Q: How can a binder grip a site where exposed backbone and small polar side chains lie among scattered hydrophobic groups? It has to cover the greasy parts while replacing the hydrogen bonds that water supplies. Here that site is on the iron transporter FeoA from Nostocales.

The target sequence is MFEPFSVSGCSLSLLQPGEQGIIAFYQTQDQKILDQIHSAGIKIGTCITLEQRLPVLQIKVAGESLSLSQKVAQTIYVRIVDN

The starting minibinder is SFLLKLKKENYSFNEIIDMIFEILENGLEEYIDKLIDIIIKSTKKMGYKVPRLPLILLFARLMYFHKQGVKITKQDIEGLLKYVIEKYKLQ

Backbone model:
């Protein structure tokens, strides 16, 4: 039996262009990475859209585009939103 | 060995996740069709009617990212599998 409240999603690094997700949690204890996430305006509950993977992973947050390293993106877990 | 895992009568969701992870890590692509059969059968017992095509596409997505060198954890596999399966819940 599936858990009714488990996250139906993945890390941000596994999204495809055009997919949307809601930030659910961060899978890291590294304060430098957490500081980078927060300084970029990314927080739990924020809706993001993956814009491109190459040449750099780029997301749209609150109408603005920002680039993330794969290392940072791997720590950010999202619930995938149906379009 | 992995072949012995394929001969069970019943699988938990966590066992299925572990088997997907093992296929990716060890290049066991020849067992994907059988694992898809297992997923369909196991999720049917849980109240889902998952078509074969979405599961084929899920494995293609996982293999693509794996070949690109993107890190894939068991938590990622769990979340992506749930995302696919939950669309076909019988309610």
């Amino acid at each position: 039996m599936f858990e009714p409240f488990s996250v139906s999603g993945c890390s941000l690094s596994l999204l495809q262009p055009g997919e949307q997700g809601i930030i659910a949690f961060y899978q890291t204890q590294d304060q430098k990475i957490l500081d980078q996430i927060h300084s970029a305006g990314i927080k739990i509950g924020t809706c993001i859209t993956l814009e491109q993977r190459l040449p750099v992973l780029q997301i749209k947050v609150a109408g603005e585009s920002l680039s993330l390293s794969q290392k940072v993106a791997q720590t950010i877990y999202v619930r995938i939103v149906d379009n | 060995s992995f072949l012995l895992k394929l001969k069970k009568e019943n699988y938990s969701f966590n066992e299925i996740i572990d088997m997907i992870f093992e296929i990716l890590e060890n290049g066991l692509e020849e067992y994907i069709d059988k694992l898809i059969d297992i997923i369909i059968k196991s999720t049917k017992k849980m109240g889902y009617k998952v078509p074969r095509l979405p599961l084929i596409l899920l494995f293609a997505r996982l293999m693509y990212f794996h070949k690109q060198g993107v890190k894939i954890t068991k938590q990622d596999i769990e979340g992506l599998l749930k995302y696919v399966i939950e669309k076909y819940k019988l309610q």

A: The binder meets it mainly through helices 4 and 5 and the loop between them. All structures and outcomes here are predictions from a model, with no experimental test behind them. Each variant is compared with the template, meaning the best design so far.

Q: What happens with the binder edits Leu80Asp and Tyr83Leu?

A: In helix 5, Leu80 touches target Cys10 and shares a backbone hydrogen bond with Gly9, while Tyr83 lies against target Ser8 and Ile80 and hydrogen-bonds to Asp82. The pair is computed to be strongly unfavorable. No reliable binding pose emerges; burying a charge could be responsible, but neither edit is isolated.

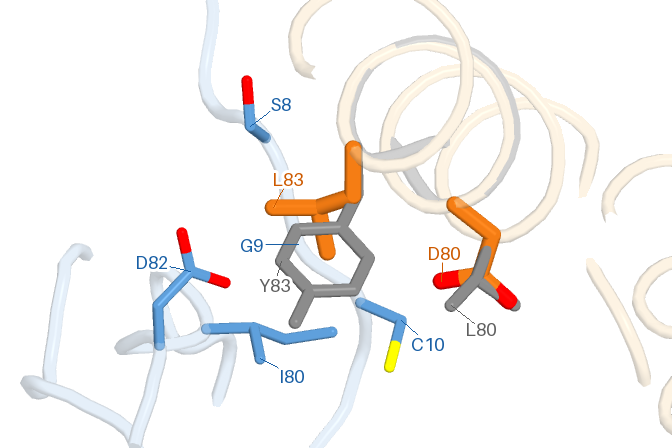
Leu80Asp and Tyr83Leu overlaid on the template pose, with old side chains gray, new ones orange, and target Ser8, Gly9, Cys10, Ile80 and Asp82 blue. Throughout, dashed lines are the polar contacts of just the one model drawn; the discussion ignores those that don't recur across predictions.

Q: And Thr73Ala with Tyr83Glu?

A: Loop residue Thr73 hydrogen-bonds to target Tyr77, and Tyr83 covers target Ser8 and Ile80. This variant is computed to be unfavorable. Ala73 makes no lasting contact, and Glu83 hydrogen-bonds to target Ser8, probably a poor exchange for the lost ring and hydrogen bonds.

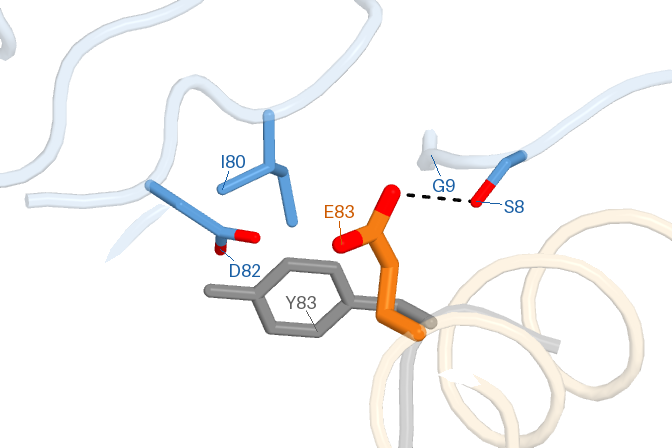
Tyr83Glu beside target Ser8, Ile80 and Asp82.

Q: What about Phe13Ile with Asp76Tyr?

A: Phe13, in helix 2, touches target Phe2. Asp76, in helix 5, sits among target Cys10, Leu14 and Tyr77, hydrogen-bonding to that tyrosine and the Ser11 backbone. The computed effect is strongly unfavorable, with no dependable pose. Tyrosine may be too large for the aspartate's place, though either edit could contribute.

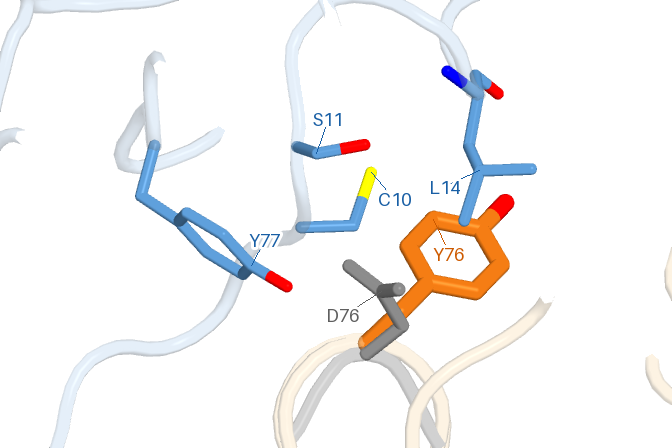
Asp76Tyr overlaid on the template pose near target Cys10, Ser11, Leu14 and Tyr77.

Q: How do Lys71Arg and Gln75Asn fare?

A: Loop residue Lys71 grazes target Leu14 and Gln74; Gln75, in helix 5, rests against target Phe25 and Tyr77 and hydrogen-bonds to Gln27. Together the edits are computed to be about neutral, and the template stays. Both new residues only brush the target, suggesting that Gln75's contacts are dispensable.

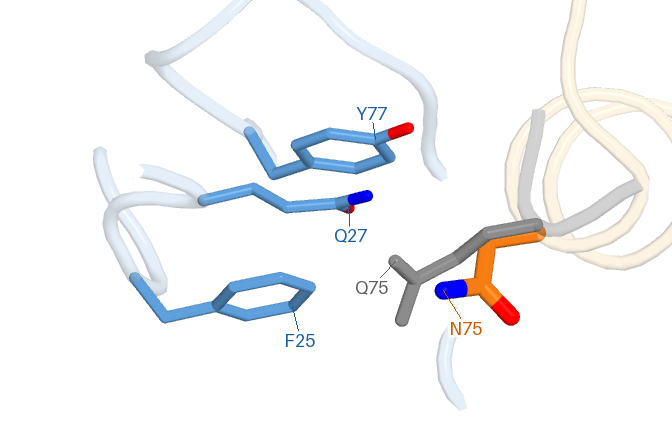
Gln75Asn with target Phe25, Gln27 and Tyr77.

Q: What does Asp76Asn do?

A: It replaces the carboxylate that bonds to target Ser11 and Tyr77, and is computed to be unfavorable. Asn76 keeps the Ser11 backbone bond, but both it and binder Thr73 lack bonds to target Tyr77. An amide seems to support this network less well.

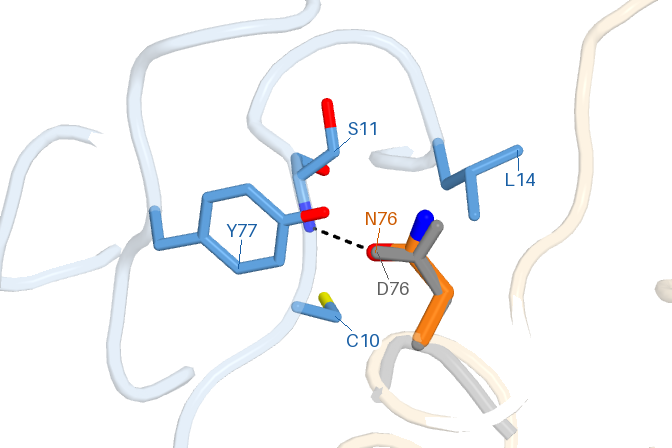
Asp76Asn among target Cys10, Ser11, Leu14 and Tyr77.

Q: And Lys82Arg with Ile85Arg?

A: In helix 5, Lys82 hydrogen-bonds to target Ser6, and Ile85 touches target Phe2. This pair is computed to be strongly favorable, and both edits enter the template. Arg82 keeps the bond and also reaches target Ser8. Arg85 has no stable partner, and binder Phe13 and Tyr48 leave target Phe2. Arginine's broader reach may help, but the contacts do not clearly explain the gain or assign it to one edit.

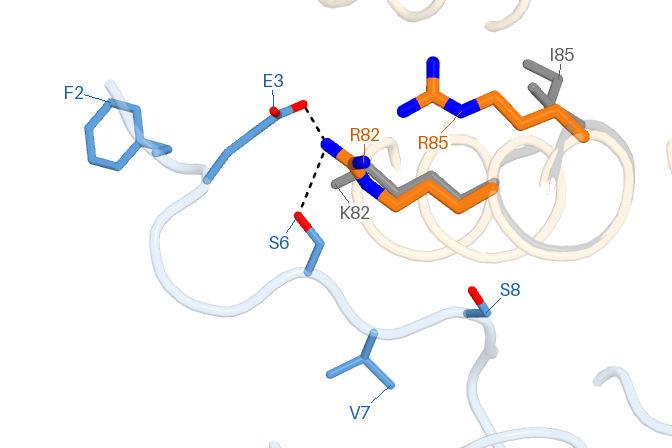
Lys82Arg and Ile85Arg near target Phe2, Ser6 and Ser8.

Q: What comes of Asp76Leu?

A: In this template, Asp76 touches target Cys10 and Leu14 and bonds to the Ser11 backbone. Leucine is computed to be strongly unfavorable. The binder finds no convincing placement, plausibly because a hydrocarbon side chain cannot satisfy that backbone group.

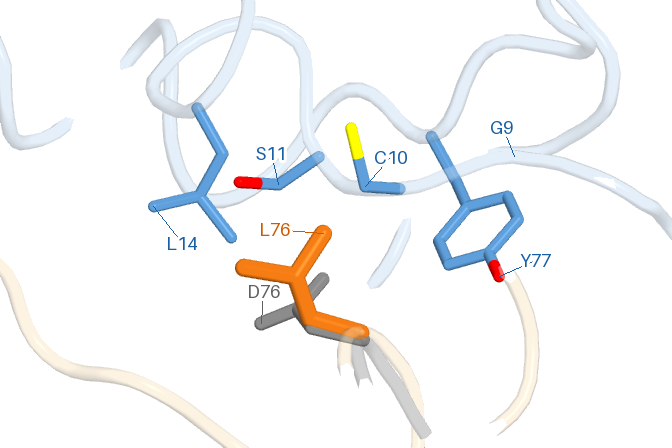
Asp76Leu overlaid on the template pose near target Cys10, Ser11 and Leu14.

Q: How about Phe65Trp?

A: Phe65, in helix 4, nestles against target Leu14, Gln16 and Arg53. The edit is computed to be strongly unfavorable. Trp65 gains a hydrogen bond to the target's Leu14 backbone but leaves Gln16, and binder Arg82 loses its bond to target Ser6. The larger ring may disturb how the binder sits.

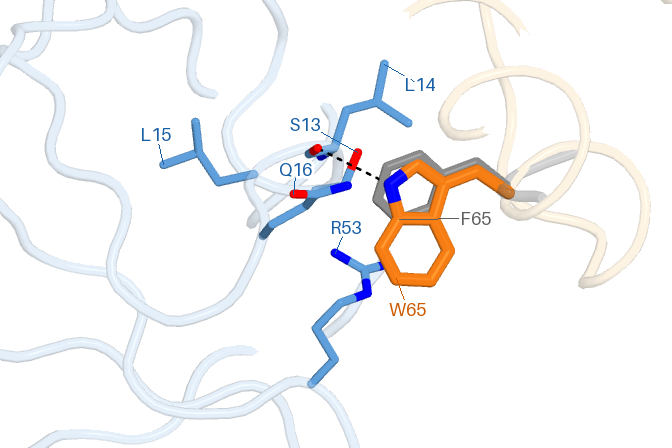
Phe65Trp with target Leu14, Gln16 and Arg53.

Q: And Asp76Glu?

A: This lengthens the acid that bonds to the target's Ser11 backbone. The computed result is strongly unfavorable. Glu76 retains that bond and adds another to Ser11, but binder Phe65, Gln75 and Arg82 each lose an interaction. The extra methylene probably pushes the surrounding interface out of register.

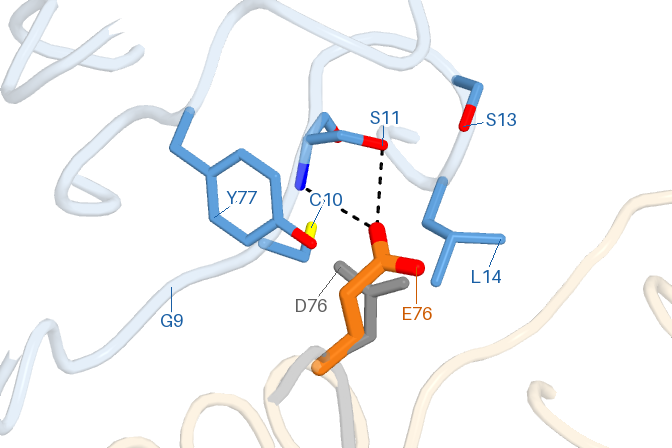
Asp76Glu beside target Cys10, Ser11, Leu14 and Tyr77.

Q: What about Asp76His with Leu80Met?

A: Both original residues touch target Cys10, and they bond to the backbone of target Ser11 and Gly9, respectively. The combination is computed to be strongly unfavorable. The binder shifts, His76 bonds to target Ser13 instead, and Met80 keeps only the Cys10 contact. New contacts from binder Arg61 and Tyr64 apparently cannot make up for the lost backbone bonds.

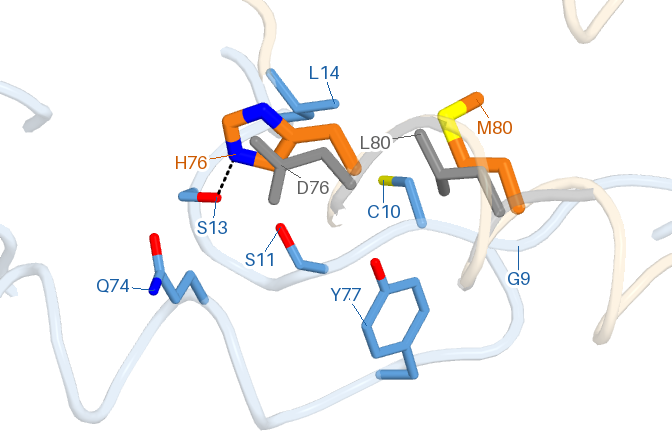
Asp76His and Leu80Met near target Gly9, Cys10, Ser11 and Ser13, with the template overlaid on the variant's pose.

Q: How does Val70His fare?

A: Loop residue Val70 lies against target Ser13 and Leu14. Histidine here is computed to be unfavorable. It retains only Leu14, while binder Phe65, Ile72 and Asp76 each lose a contact, suggesting that a compact nonpolar group fits better.

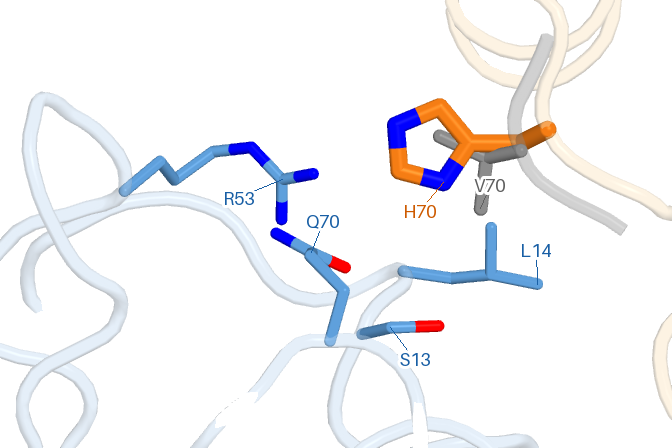
Val70His next to target Ser13 and Leu14.

Q: And Asp76Tyr with Arg82Tyr?

A: Asp76 bonds to target Ser11, and Arg82 spans target Ser6 and Ser8. Replacing both is computed to be strongly unfavorable, leaving no trustworthy pose. Crowding at binder position 76 is again plausible, though not isolated.

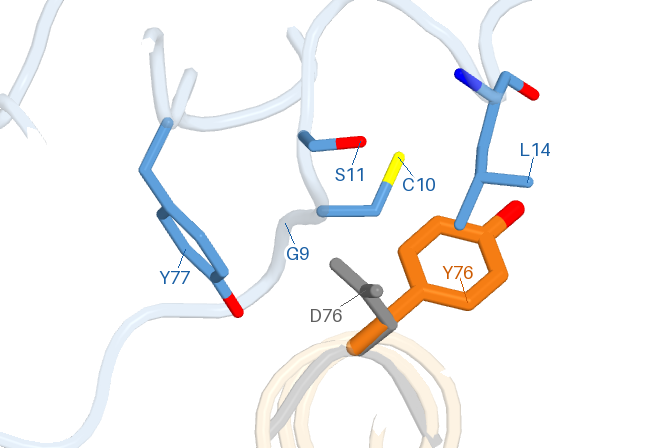
Asp76Tyr overlaid on the template pose by target Cys10, Ser11 and Leu14.

Q: What do Phe13Tyr and Tyr83Phe do?

A: Phe13 now has no persistent target contact, whereas Tyr83 touches target Ser8 and Ile80 and bonds to Asp82. The variant is computed to be strongly unfavorable. Tyr13 stays unengaged, and the binder shifts, bringing Phe83 against target Phe25, Val78 and Arg79 and breaking binder Gly79's bond to target Gly9. Losing the hydroxyl at position 83 is a likely but unproven cause.

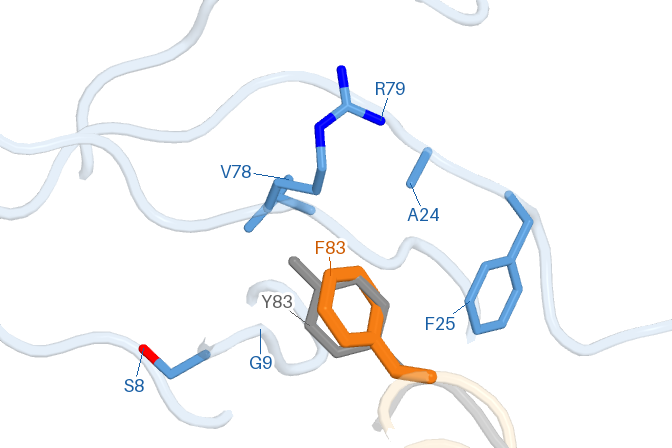
Tyr83Phe near target Ser8, Phe25, Val78 and Arg79, with the template overlaid on the variant's pose.

Q: What about Tyr83Trp?

A: The tyrosine's partners are still target Ser8, Ile80 and Asp82. Tryptophan is computed to be favorable and joins the template. It keeps those contacts, including the hydrogen bond, although binder Arg82 loses its bond to target Ser6. The indole may help by combining a broader face with a hydrogen-bond donor.

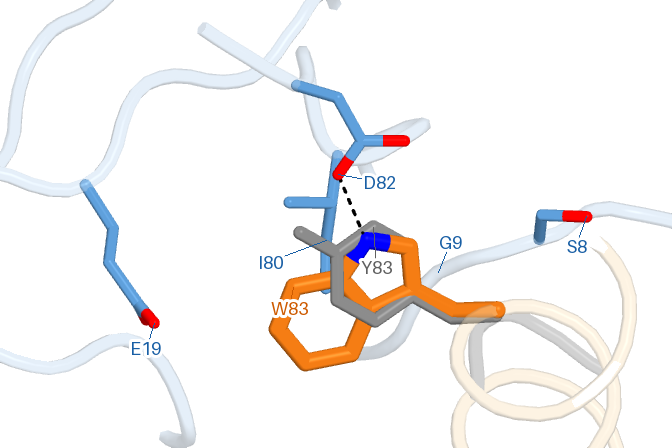
Tyr83Trp with target Ser8, Ile80 and Asp82.

Q: And Trp83Asn?

A: Trp83 covers target Ser8 and Ile80 while bonding to Asp82. The computed change is strongly unfavorable. Asn83 merely skims target Ile80, and binder Arg61 and Val70 lose contacts too. A donor without the ring's reach and surface seems insufficient.

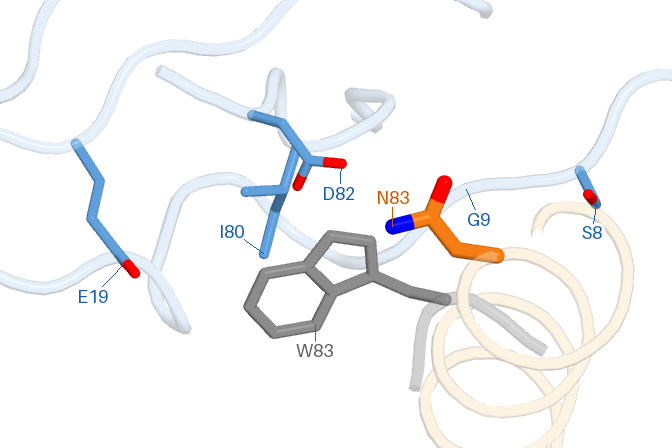
Trp83Asn near target Ser8, Ile80 and Asp82.

Q: How do Phe65Gln and Gly79Asp fare?

A: Phe65 contacts target Leu14, Gln16 and Arg53; Gly79, in helix 5, bonds backbone to backbone with target Gly9. These edits are computed to be strongly unfavorable. No clear pose results, perhaps through lost aromatic packing, crowding where the backbones meet, or both.

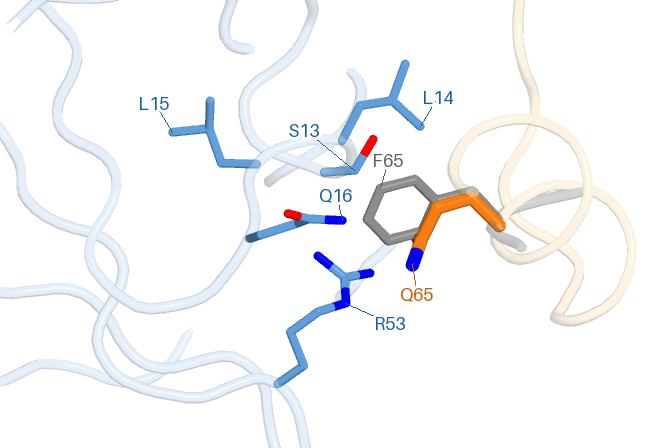
Phe65Gln overlaid on the template pose near target Leu14, Gln16 and Arg53.

Q: What happens with Leu80Val?

A: Leu80 touches target Cys10 and bonds through its backbone to Gly9. Valine is computed to be strongly unfavorable, with no settled pose. Shorter and branched near the backbone, it may both underfill the site and weaken the helix.

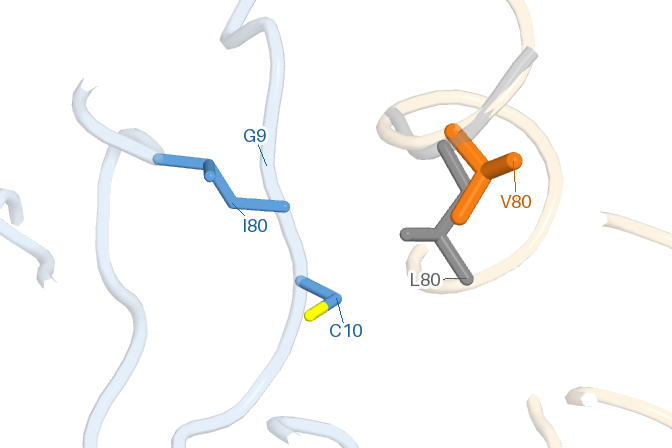
Leu80Val overlaid on the template pose beside target Gly9, Cys10 and Ile80.

Q: And Phe65Trp with Gly79Asn?

A: Phe65 lies over target Leu14, and Gly79 meets target Gly9. The pairing is computed to be strongly unfavorable, and the binder cannot be placed reliably. Phe65Trp alone is already costly in an earlier template, so any added crowding from Asn79 remains an inference.

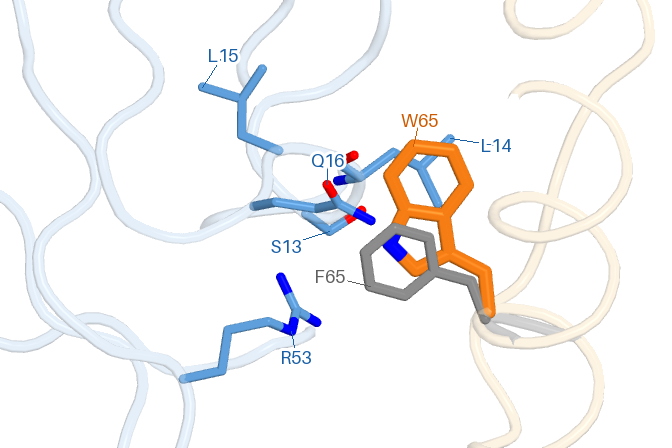
Phe65Trp overlaid on the template pose by target Leu14, Gln16 and Arg53.

Q: What does Leu80Glu do?

A: It puts an acid where leucine meets target Gly9 and Cys10. This is computed to be strongly unfavorable. No credible pose appears, probably because the charge would shed water without finding a partner.

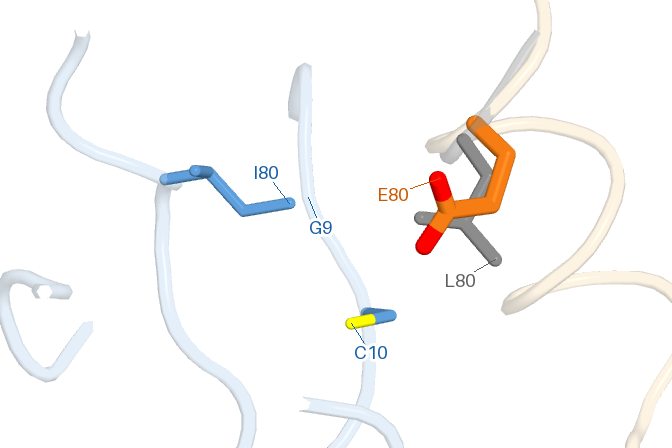
Leu80Glu overlaid on the template pose near target Gly9, Cys10 and Ile80.

Q: Which design is best overall?

A: The one carrying Lys82Arg, Tyr83Trp and Ile85Arg. It is computed to be strongly favorable relative to the start, with a confidently predicted interface.

Its sequence is SFLLKLKKENYSFNEIIDMIFEILENGLEEYIDKLIDIIIKSTKKMGYKVPRLPLILLFARLMYFHKQGVKITKQDIEGLLRWVREKYKLQ

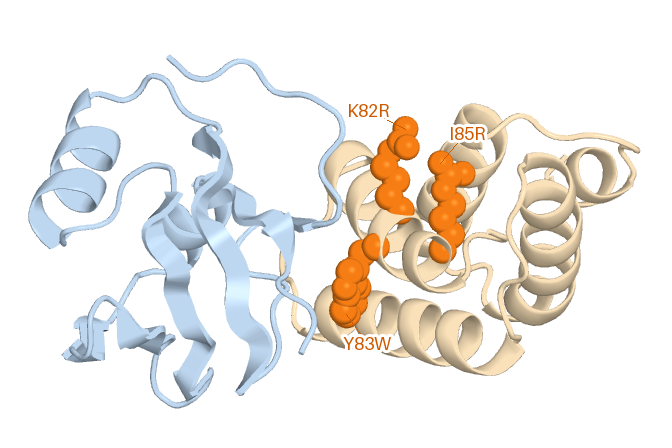
The whole final complex, with the target pale blue, the binder pale orange and side chains that differ from the start as orange spheres.

Q: What does this target want from a binder?

A: The predictions favor a close fit of helix 5 along target Gly9, Cys10 and Ser11. On the binder, that means the short carboxylate of Asp76, leucine at 80 and probably glycine at 79, although that glycine is never edited alone. Binder position 83 does best with an aromatic hydrogen-bond donor, tryptophan ahead of tyrosine, and arginines at 82 and 85 are favored as a pair.

Around target Leu14, they favor the nonpolar cover of binder Phe65 and Val70, joined by Ile72. Binder Arg61 and Lys87 form modelled salt bridges with target Glu19 and Asp82, though no edit probes them. The predictions argue against acids or valine at binder position 80, nonaromatic residues at 83, and extra bulk at 65, 70 or 76, even when it brings a new hydrogen bond.